# Predicted effects of interface mutations in a 74-residue minibinder against *Legionella pneumophila* FabZ

## The target and its site

The target was the 3-hydroxyacyl-[acyl-carrier-protein] dehydratase FabZ from *Legionella pneumophila* subsp. *pneumophila*, an enzyme of bacterial fatty acid synthesis.

Target sequence: MNESIDINQIFTLLPHRYPFILVDRVIDYKVMEYLIAIKNVTINENFFTGHFPGNPIMPGVLMLEALAQACAILASLSRQPKEGHEFLHYFAGIDNARFKQVVTPGDQLRLEVRLAGQKRDFWRMHGEAYIGDKLACSADLLSAAKEIKK

Starting minibinder sequence: GREKEIRVKADTNSIFLAFFQYFDLLEVGVEEIKRLFAESPNKLYVIGRDAEGNDFTLEVTREGEYYRFRLRFS

All structures and binding effects described here came from computational prediction, not from laboratory measurement.

The modelled site combined a target strand (Phe91 to Phe99), a helix (Val61 to Ala68) and nearby loops carrying Phe20, His51 and Pro59. It was largely nonpolar, with charge at Glu65, Asp95 and Arg98. The starting binder met it with two elements. Helix 1 placed Phe16, Phe19, Phe20 and Phe23 against the nonpolar surface, while strand 2 (Glu31 to Phe37) lay alongside the target strand and shared backbone hydrogen bonds with it. Each candidate below was compared with the parent, meaning the best-ranked design up to that point.

## The end of helix 1 and the pairing strand

The first candidate carried p.Asp24His/p.Leu36Val. Its predicted effect was positive, and it became the parent. On helix 1, Asp24 had rested against target His51 and Pro59, and His24 kept both contacts. On strand 2, Val36 retained the backbone hydrogen bond and side-chain contact that Leu36 had made with Ile94. Binder Phe16 also gained contact with Gly93. Possibly a ring suited Pro59 better than a carboxylate did, but the two mutations were not separated.

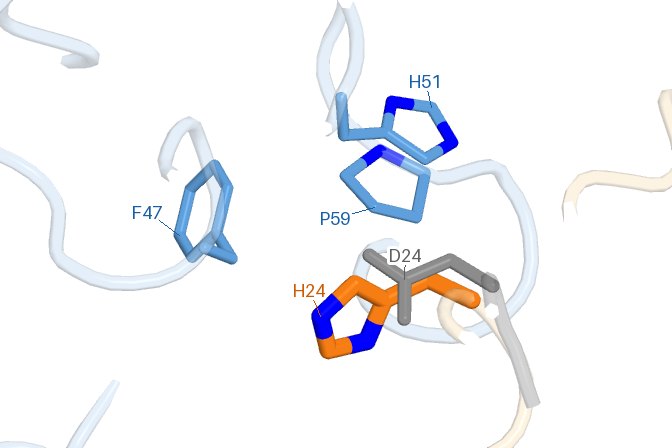
Close-up of p.Asp24His near target Phe47, His51 and Pro59, with the old side chain in gray, the new one in orange and target residues in blue. Here and below, any dashes link polar atoms that lie close in one sampled model; only those that persist from model to model count as bonds in the text.

The next candidate, p.Ile33Pro/p.Lys34Leu, ranked far lower, and the parent was kept. In strand 2, Ile33 had shared backbone hydrogen bonds with Asn96 and Ala97 and touched Phe99, while Lys34 had bonded through its backbone to Asn96. The candidate could not be placed reliably on the target, so its new contacts cannot be read. Proline fits poorly into paired strands, which is a likely contributor.

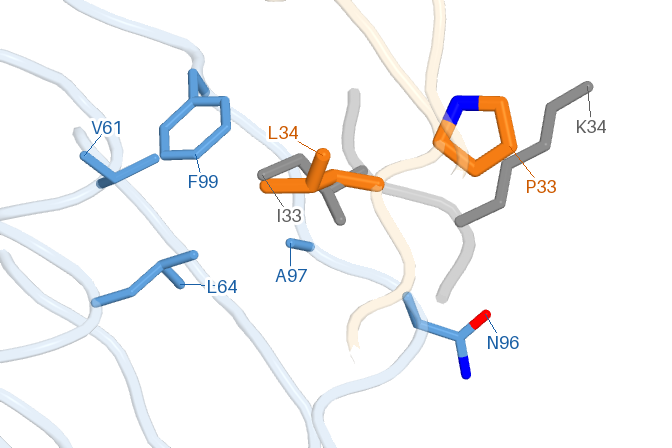
Close-up of p.Ile33Pro/p.Lys34Leu with target Val61, Leu64, Asn96, Ala97 and Phe99.

Position 24 changed again in p.His24Trp/p.Val36Ile, which ranked lower than the parent and was not carried forward. Trp24 held on to His51 and Pro59 and added Phe47 and Gly50. Ile36 preserved both interactions with Ile94, but binder Phe16 lost Ala92. The wider contact at position 24 therefore brought no predicted benefit; the bulk of tryptophan may have been a poor fit there.

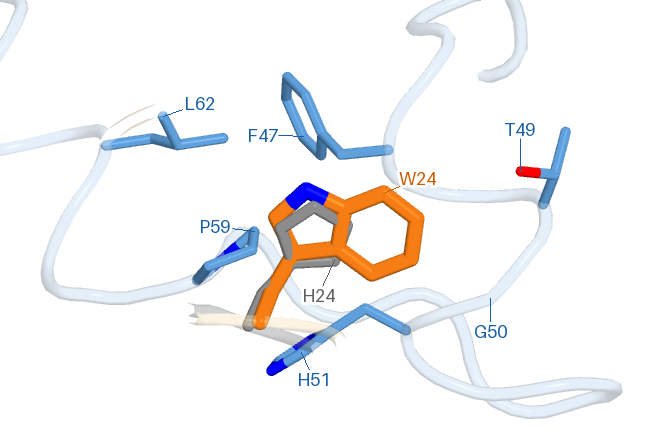
Close-up of p.His24Trp with target Phe47, Thr49, Gly50, His51, Pro59 and Leu62.

With p.Leu17Ile/p.Ile33Met, predicted affinity was essentially unchanged, and the parent stayed in place. On helix 1, Leu17 had only grazed Glu65, whereas Ile17 rested against target Phe20. Met33 exchanged contact with Phe99 for contact with Val61 and kept the backbone bond to Ala97 but not the one to Asn96. These gains and losses may have offset each other, as both side chains at position 33 are nonpolar.

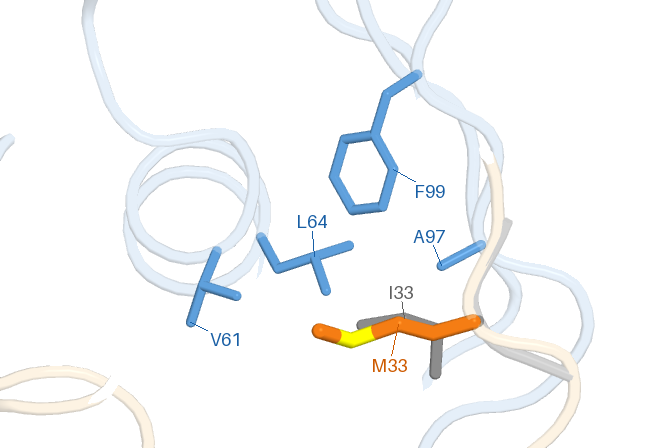
Close-up of p.Ile33Met with target Val61, Leu64, Ala97 and Phe99.

## The helix centre and the end of strand 2

The candidate p.Gln21Arg/p.Phe37Arg ranked higher and became the new parent. Arg21, on helix 1, kept the contact with target Phe20 that Gln21 had made. At the end of strand 2, Phe37 had no lasting target contact, while the side chain of Arg37 formed a hydrogen bond to the backbone of Ile94 and a salt bridge with Asp95. The pairing of opposite charges is a reasonable explanation, although Arg21 may also have contributed.

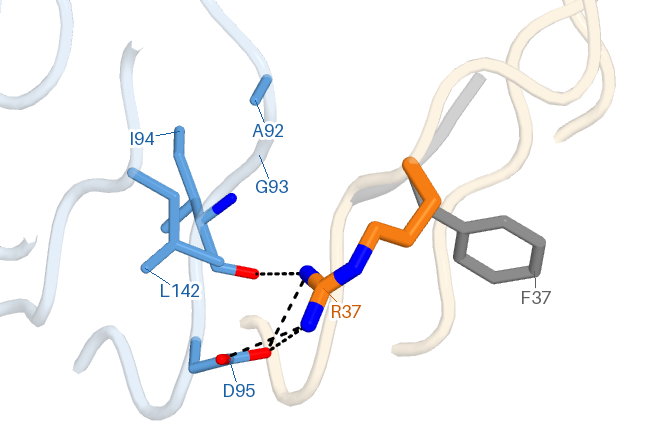
Close-up of p.Phe37Arg with target Ala92, Gly93, Ile94, Asp95 and Leu142.

A candidate with p.Phe20Ile/p.Val36Tyr was expected to reduce affinity strongly, so the parent remained. In the middle of helix 1, Phe20 had spanned Leu64, Glu65, Phe91 and Ile94; Ile20 reached only Val61 and Glu65. Tyr36 kept its interactions with Ile94 and added Ala92 and Gly93, yet binder Phe16 lost those same two residues. The smaller side chain at position 20 may have left the surface less well covered, but the contribution of Tyr36 is unresolved.

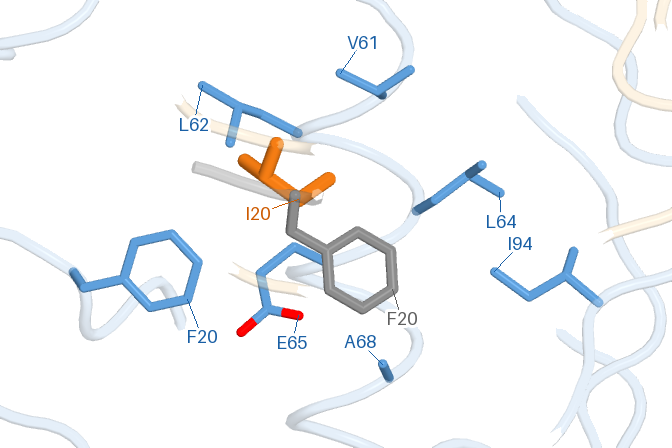
Close-up of p.Phe20Ile with target Phe20, Val61, Leu62, Leu64, Glu65, Ala68 and Ile94.

For p.Asp11Ala/p.His24Phe the predicted effect was negative, and the parent was retained. In the loop before helix 1, Asp11 had made only marginal contact with target Phe20, and Ala11 made none. Phe24 still touched His51 and Pro59, and Arg37 gained Gly93. The contacts alone do not explain the lower rank. One possibility is that phenylalanine lacked the polar character of histidine.

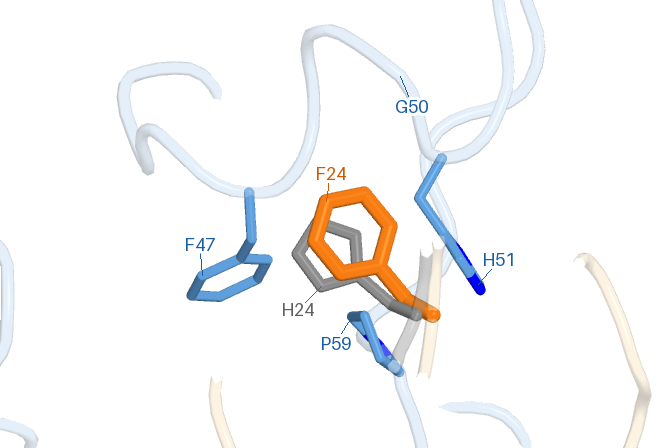
Close-up of p.His24Phe with target Phe47, Gly50, His51 and Pro59.

## The start of helix 1 against the target strand

The mutations p.Phe16Arg/p.His24Ala gave a candidate that ranked far below the parent, which was kept. Phe16, at the start of helix 1, had covered Phe91, Ala92 and Gly93. Arg16 touched Tyr90 and Phe91 and its side chain bonded to the backbone of Phe91, but it gave up Ala92 and Gly93. Ala24 stayed near His51 and Pro59, and Val36 gained Phe91. A charged side chain probably suited this mainly nonpolar patch poorly, though the loss of His24 could also have mattered.

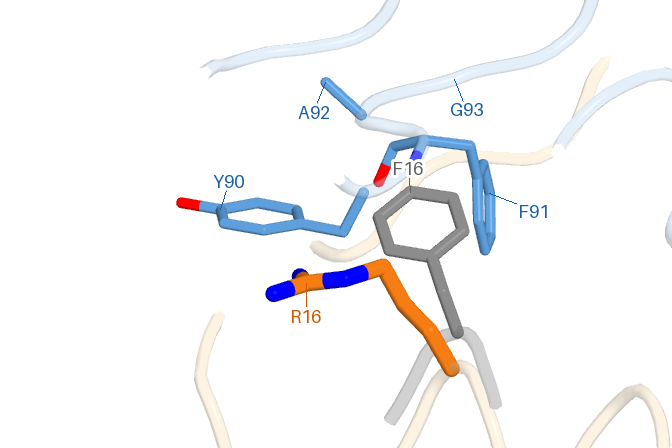
Close-up of p.Phe16Arg with target Tyr90, Phe91, Ala92 and Gly93.

Next came p.Phe16Leu/p.Ile33Tyr, also expected to reduce affinity by a large margin; the parent did not change. Leu16 retained only Phe91 of the three earlier contacts. On strand 2, Tyr33 kept Phe99 and both backbone bonds while adding Val61, Leu64 and Ala97. Elsewhere, binder Phe20 lost Phe91. Losing the aromatic ring at position 16 may have outweighed the extra contact at position 33, but this candidate cannot separate the two.

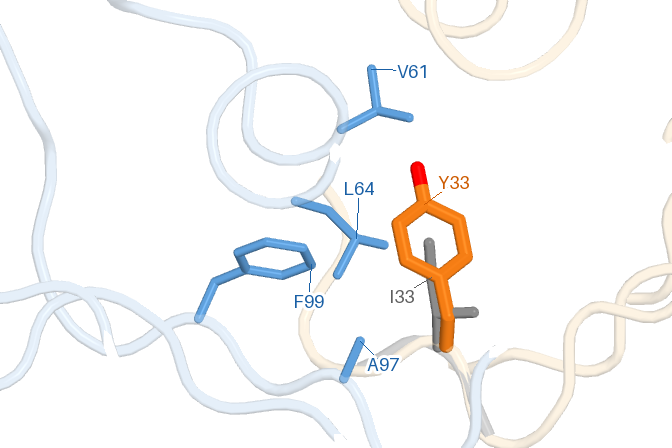
Close-up of p.Ile33Tyr with target Val61, Leu64, Ala97 and Phe99.

The candidate p.Asn13Asp/p.Phe16Tyr/p.Phe20Arg/p.Arg70Lys ranked higher and replaced the parent. Tyr16 preserved all the contacts of Phe16, and its side chain added a hydrogen bond to the backbone of Ala92. Arg20 gave up Leu64 and Ile94 but touched Glu65, Ala68 and Phe91 and formed a salt bridge with Glu65. His24 also gained Leu62. Positions 13 and 70 had no lasting target contact before or after. The new polar and charged interactions offer a plausible reason, with the credit unassigned among the four mutations.

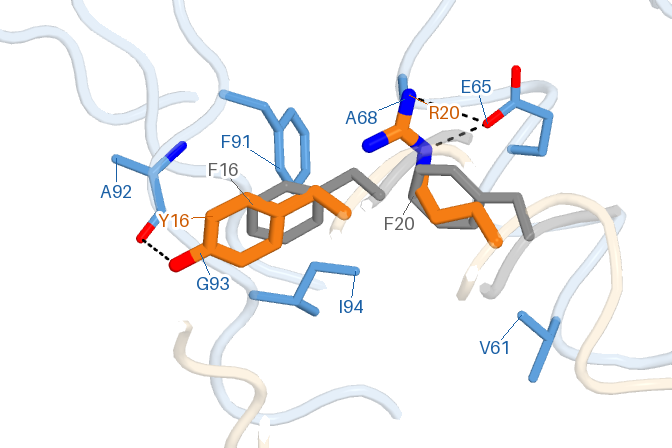
Close-up of p.Phe16Tyr/p.Phe20Arg with target Val61, Glu65, Ala68, Phe91, Ala92, Gly93 and Ile94.

## Charged positions around the core

In p.Asp11Asn/p.Glu32Tyr, the predicted effect was neutral, and the parent was retained. Asn11 made the same marginal contact with target Phe20 as Asp11 had. On strand 2, Glu32 had touched Arg98 and formed a salt bridge with it. Tyr32 still touched Arg98, and it contacted and hydrogen-bonded to Asn96. The new polar interaction may have compensated for the lost salt bridge.

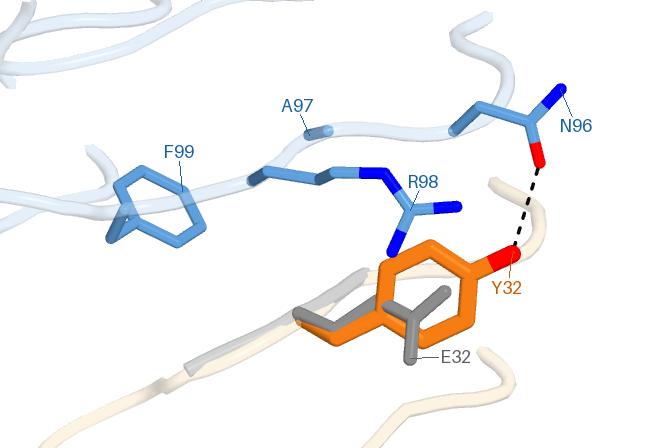
Close-up of p.Glu32Tyr with target Asn96, Ala97, Arg98 and Phe99.

The pair p.Arg21Phe/p.Glu27Phe ranked far lower, leaving the parent in place. Phe21 kept target Phe20 and added Leu62. In the loop after helix 1, Glu27 had lain at the margin of Gly50 and Phe52, and Phe27 made firmer contact with Phe52. Meanwhile Arg20 exchanged Ala68 for Val61, and His24 lost Leu62. These modest shifts do not account for so large a predicted loss.

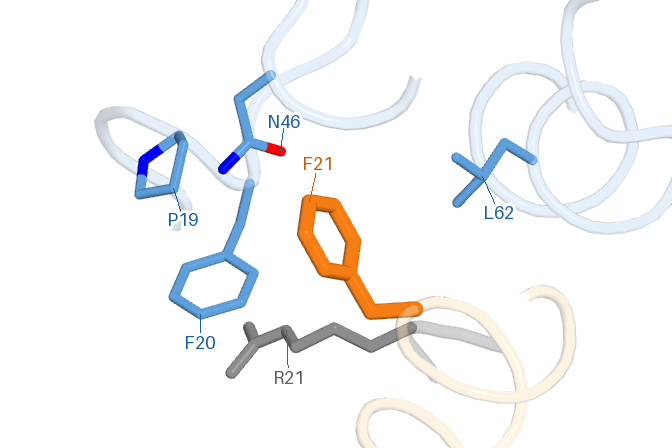
Close-up of p.Arg21Phe with target Pro19, Phe20, Asn46 and Leu62.

A candidate bearing p.Tyr16Met/p.Arg21Leu/p.Glu31Met/p.Ile33Phe was likewise expected to reduce affinity greatly, and it was not carried forward. Met16 kept Phe91 but lost Ala92, Gly93 and the side-chain hydrogen bond to the backbone of Ala92. Leu21 still touched target Phe20, and Met31 kept its backbone bond with Phe99. Phe33 gained Val61, Ala97 and a backbone bond to Asn96, while Arg20 lost Ala68. Methionine has neither the ring nor the hydroxyl of tyrosine, a possible factor among four simultaneous mutations.

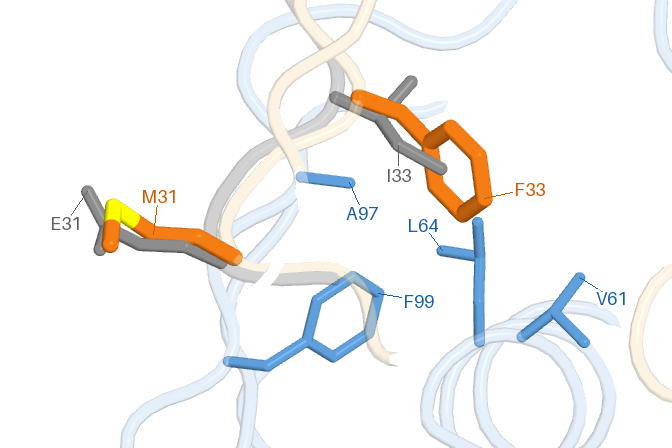
Close-up of p.Glu31Met/p.Ile33Phe with target Val61, Leu64, Ala97 and Phe99.

## Helix 1 and strand 2 in combination

For p.Phe19Tyr/p.Arg20Val/p.Arg21Met/p.Glu27Asn, the predicted effect was strongly negative, so the parent stood. Tyr19 kept Val61, and Met21 kept target Phe20. Val20 touched Val61, Leu62 and Glu65 but could not form the salt bridge. Tyr16 turned to Glu65, forming a hydrogen bond there while losing Ala92, Gly93 and its earlier bond. Asn27 made only marginal contact with Phe52, and Val36 gained Phe91. Loss of the positive charge beside Glu65 is one plausible cause.

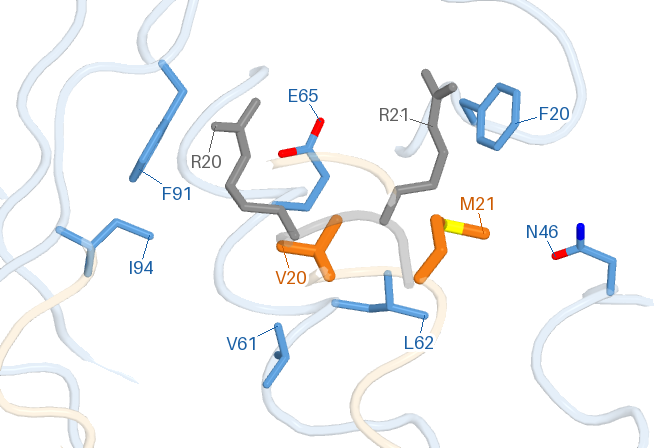
Close-up of p.Arg20Val/p.Arg21Met with target Phe20, Asn46, Val61, Leu62, Glu65, Phe91 and Ile94.

The candidate p.Arg21Lys/p.Glu31Gly/p.Glu32Arg/p.Arg35Trp ranked far lower than the parent, which was kept. The prediction gave no reliable placement. In the parent, Arg21 touched target Phe20, Glu31 bonded through its backbone to Phe99, Glu32 formed the salt bridge with Arg98, and Arg35 lay at the margin of Ile94 and Asp95. Arg32 would bring like charge towards Arg98, which may have contributed.

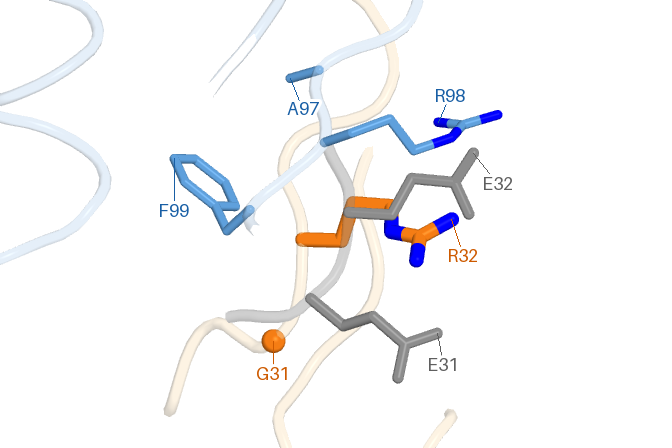
Close-up of p.Glu31Gly/p.Glu32Arg with target Ala97, Arg98 and Phe99.

With p.Val30Ala/p.Glu31Tyr, affinity was again expected to fall sharply, and the parent was unchanged. Ala30, in the loop leading into strand 2, still touched Phe99, and Tyr31 kept its backbone hydrogen bond with the same residue. The listed contacts were thus preserved and leave the large drop unexplained.

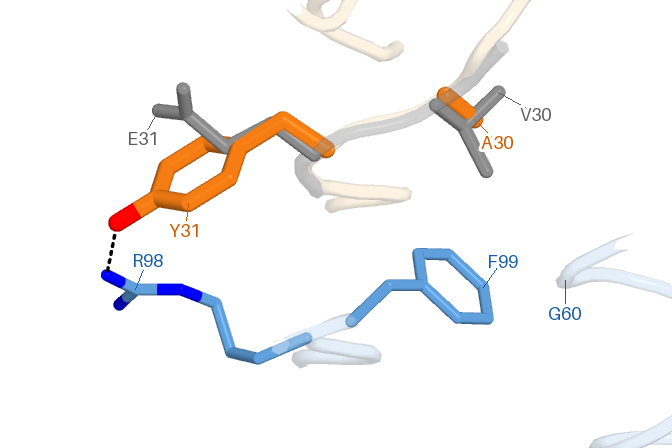
Close-up of p.Val30Ala/p.Glu31Tyr with target Gly60, Arg98 and Phe99.

Both helix and strand changed in p.Arg20Phe/p.Arg21Leu/p.Glu31Asp/p.Arg37Tyr, which ranked far lower and did not displace the parent. Phe20 gained Val61, Leu64 and Ile94 and kept Glu65 and Phe91, but the salt bridge and Ala68 were lost. Tyr37 lacked lasting target contact, ending the interactions with Ile94 and Asp95. Leu21 and Asp31 kept their contacts, while His24 lost Leu62. The loss of two salt bridges is a plausible, though not isolated, reason.

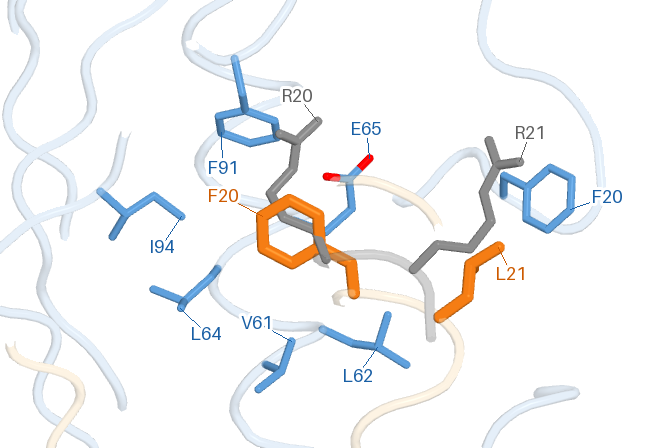
Close-up of p.Arg20Phe/p.Arg21Leu with target Phe20, Val61, Leu62, Leu64, Glu65, Phe91 and Ile94.

The candidate p.Phe19Met/p.Tyr22Trp/p.Phe23Leu/p.Lys34Glu had a strongly negative predicted effect, and the parent was kept. Met19 lost Val61 and only skimmed Ile94. Tyr22 had been marginal to target Phe20, and Trp22 made no lasting contact. Leu23 kept Val61, and Glu34 kept its backbone bond with Asn96. Arg20 lost Ala68, and His24 lost Leu62. Weaker contact with Val61 at position 19 may have contributed.

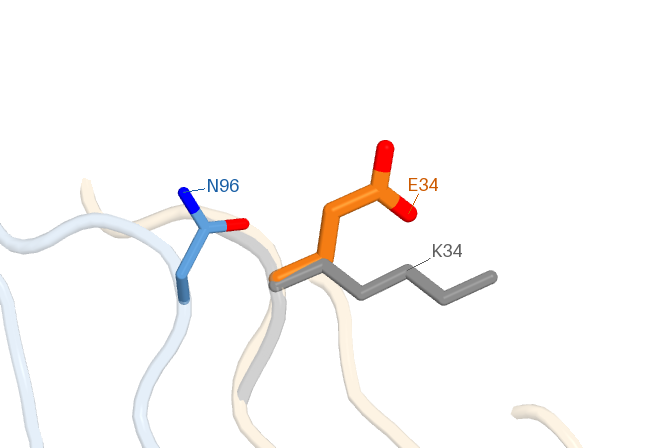
Close-up of p.Lys34Glu with target Asn96.

In p.Phe19Trp/p.Phe23Tyr/p.Ile33Lys/p.Arg37Lys, the mutations were expected to reduce affinity greatly, and the parent was retained. No reliable placement was predicted. The parent had Phe19 and Phe23 against Val61, Ile33 bonded to Ala97 and touching Phe99, and Arg37 engaging Ile94 and Asp95. A charged lysine at position 33 would suit the neighbouring Phe99 poorly, one possible reason among several.

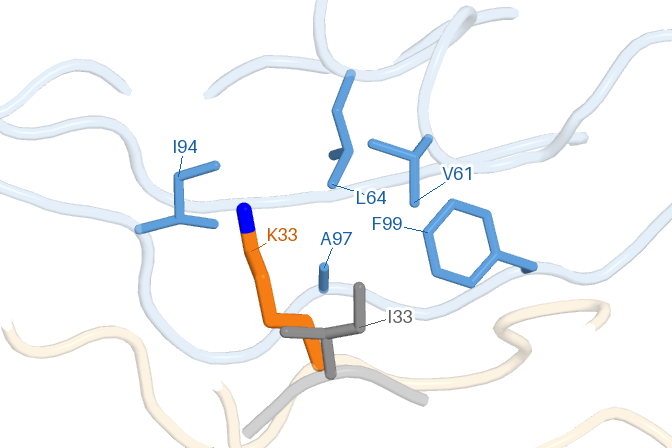
Close-up of p.Ile33Lys, laid onto the earlier design's pose, with target Val61, Leu64, Ile94, Ala97 and Phe99.

## The final design

The best-ranked design was the parent established by p.Asn13Asp/p.Phe16Tyr/p.Phe20Arg/p.Arg70Lys, which also carried the earlier mutations at positions 21, 24, 36 and 37. It ranked far above the starting design, and its interface was predicted with confidence.

Final minibinder sequence: GREKEIRVKADTDSIYLAFRRYFHLLEVGVEEIKRVRAESPNKLYVIGRDAEGNDFTLEVTREGEYYRFKLRFS

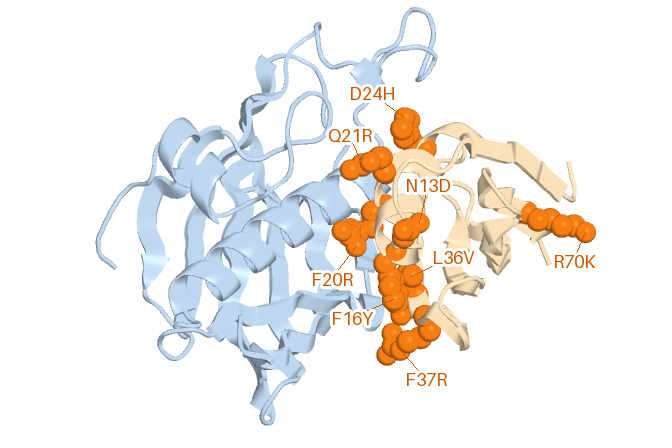
The whole final complex, with the target in pale blue, the binder in pale orange and side chains that differ from the start as orange spheres.

## What this target wants from a binder

The predictions favored an aromatic residue at binder position 16, facing Phe91, Ala92 and Gly93. Tyrosine was in the best design, whereas arginine, leucine and methionine appeared only in much lower-ranked candidates. At position 20, arginine beside Glu65 was favored over isoleucine, valine and phenylalanine. Histidine was preferred at position 24, near His51 and Pro59; tryptophan, phenylalanine and alanine all ranked lower. Phenylalanines at positions 19 and 23 supplied nonpolar contact with Val61, and arginine was retained at position 21.

Strand 2 appeared to need intact backbone pairing with the target strand. Position 33 favored isoleucine, with methionine tolerated, while proline, tyrosine, phenylalanine and lysine occurred in far weaker candidates. Valine was retained at position 36 over isoleucine and tyrosine. Arginine at position 37 suited Asp95, and position 32 accepted glutamate or tyrosine near Arg98. Val30, Glu31 and Lys34 were best left alone, although the contacts do not show why their side chains mattered.

These preferences remain provisional, because every candidate combined at least two mutations. The predictions advise against proline in the pairing strand, charge against the nonpolar patches, and the loss of salt bridges with Glu65 or Asp95. They also caution against judging a mutation by added contact alone: larger side chains at positions 24 and 33 touched more of the target, yet their candidates ranked lower.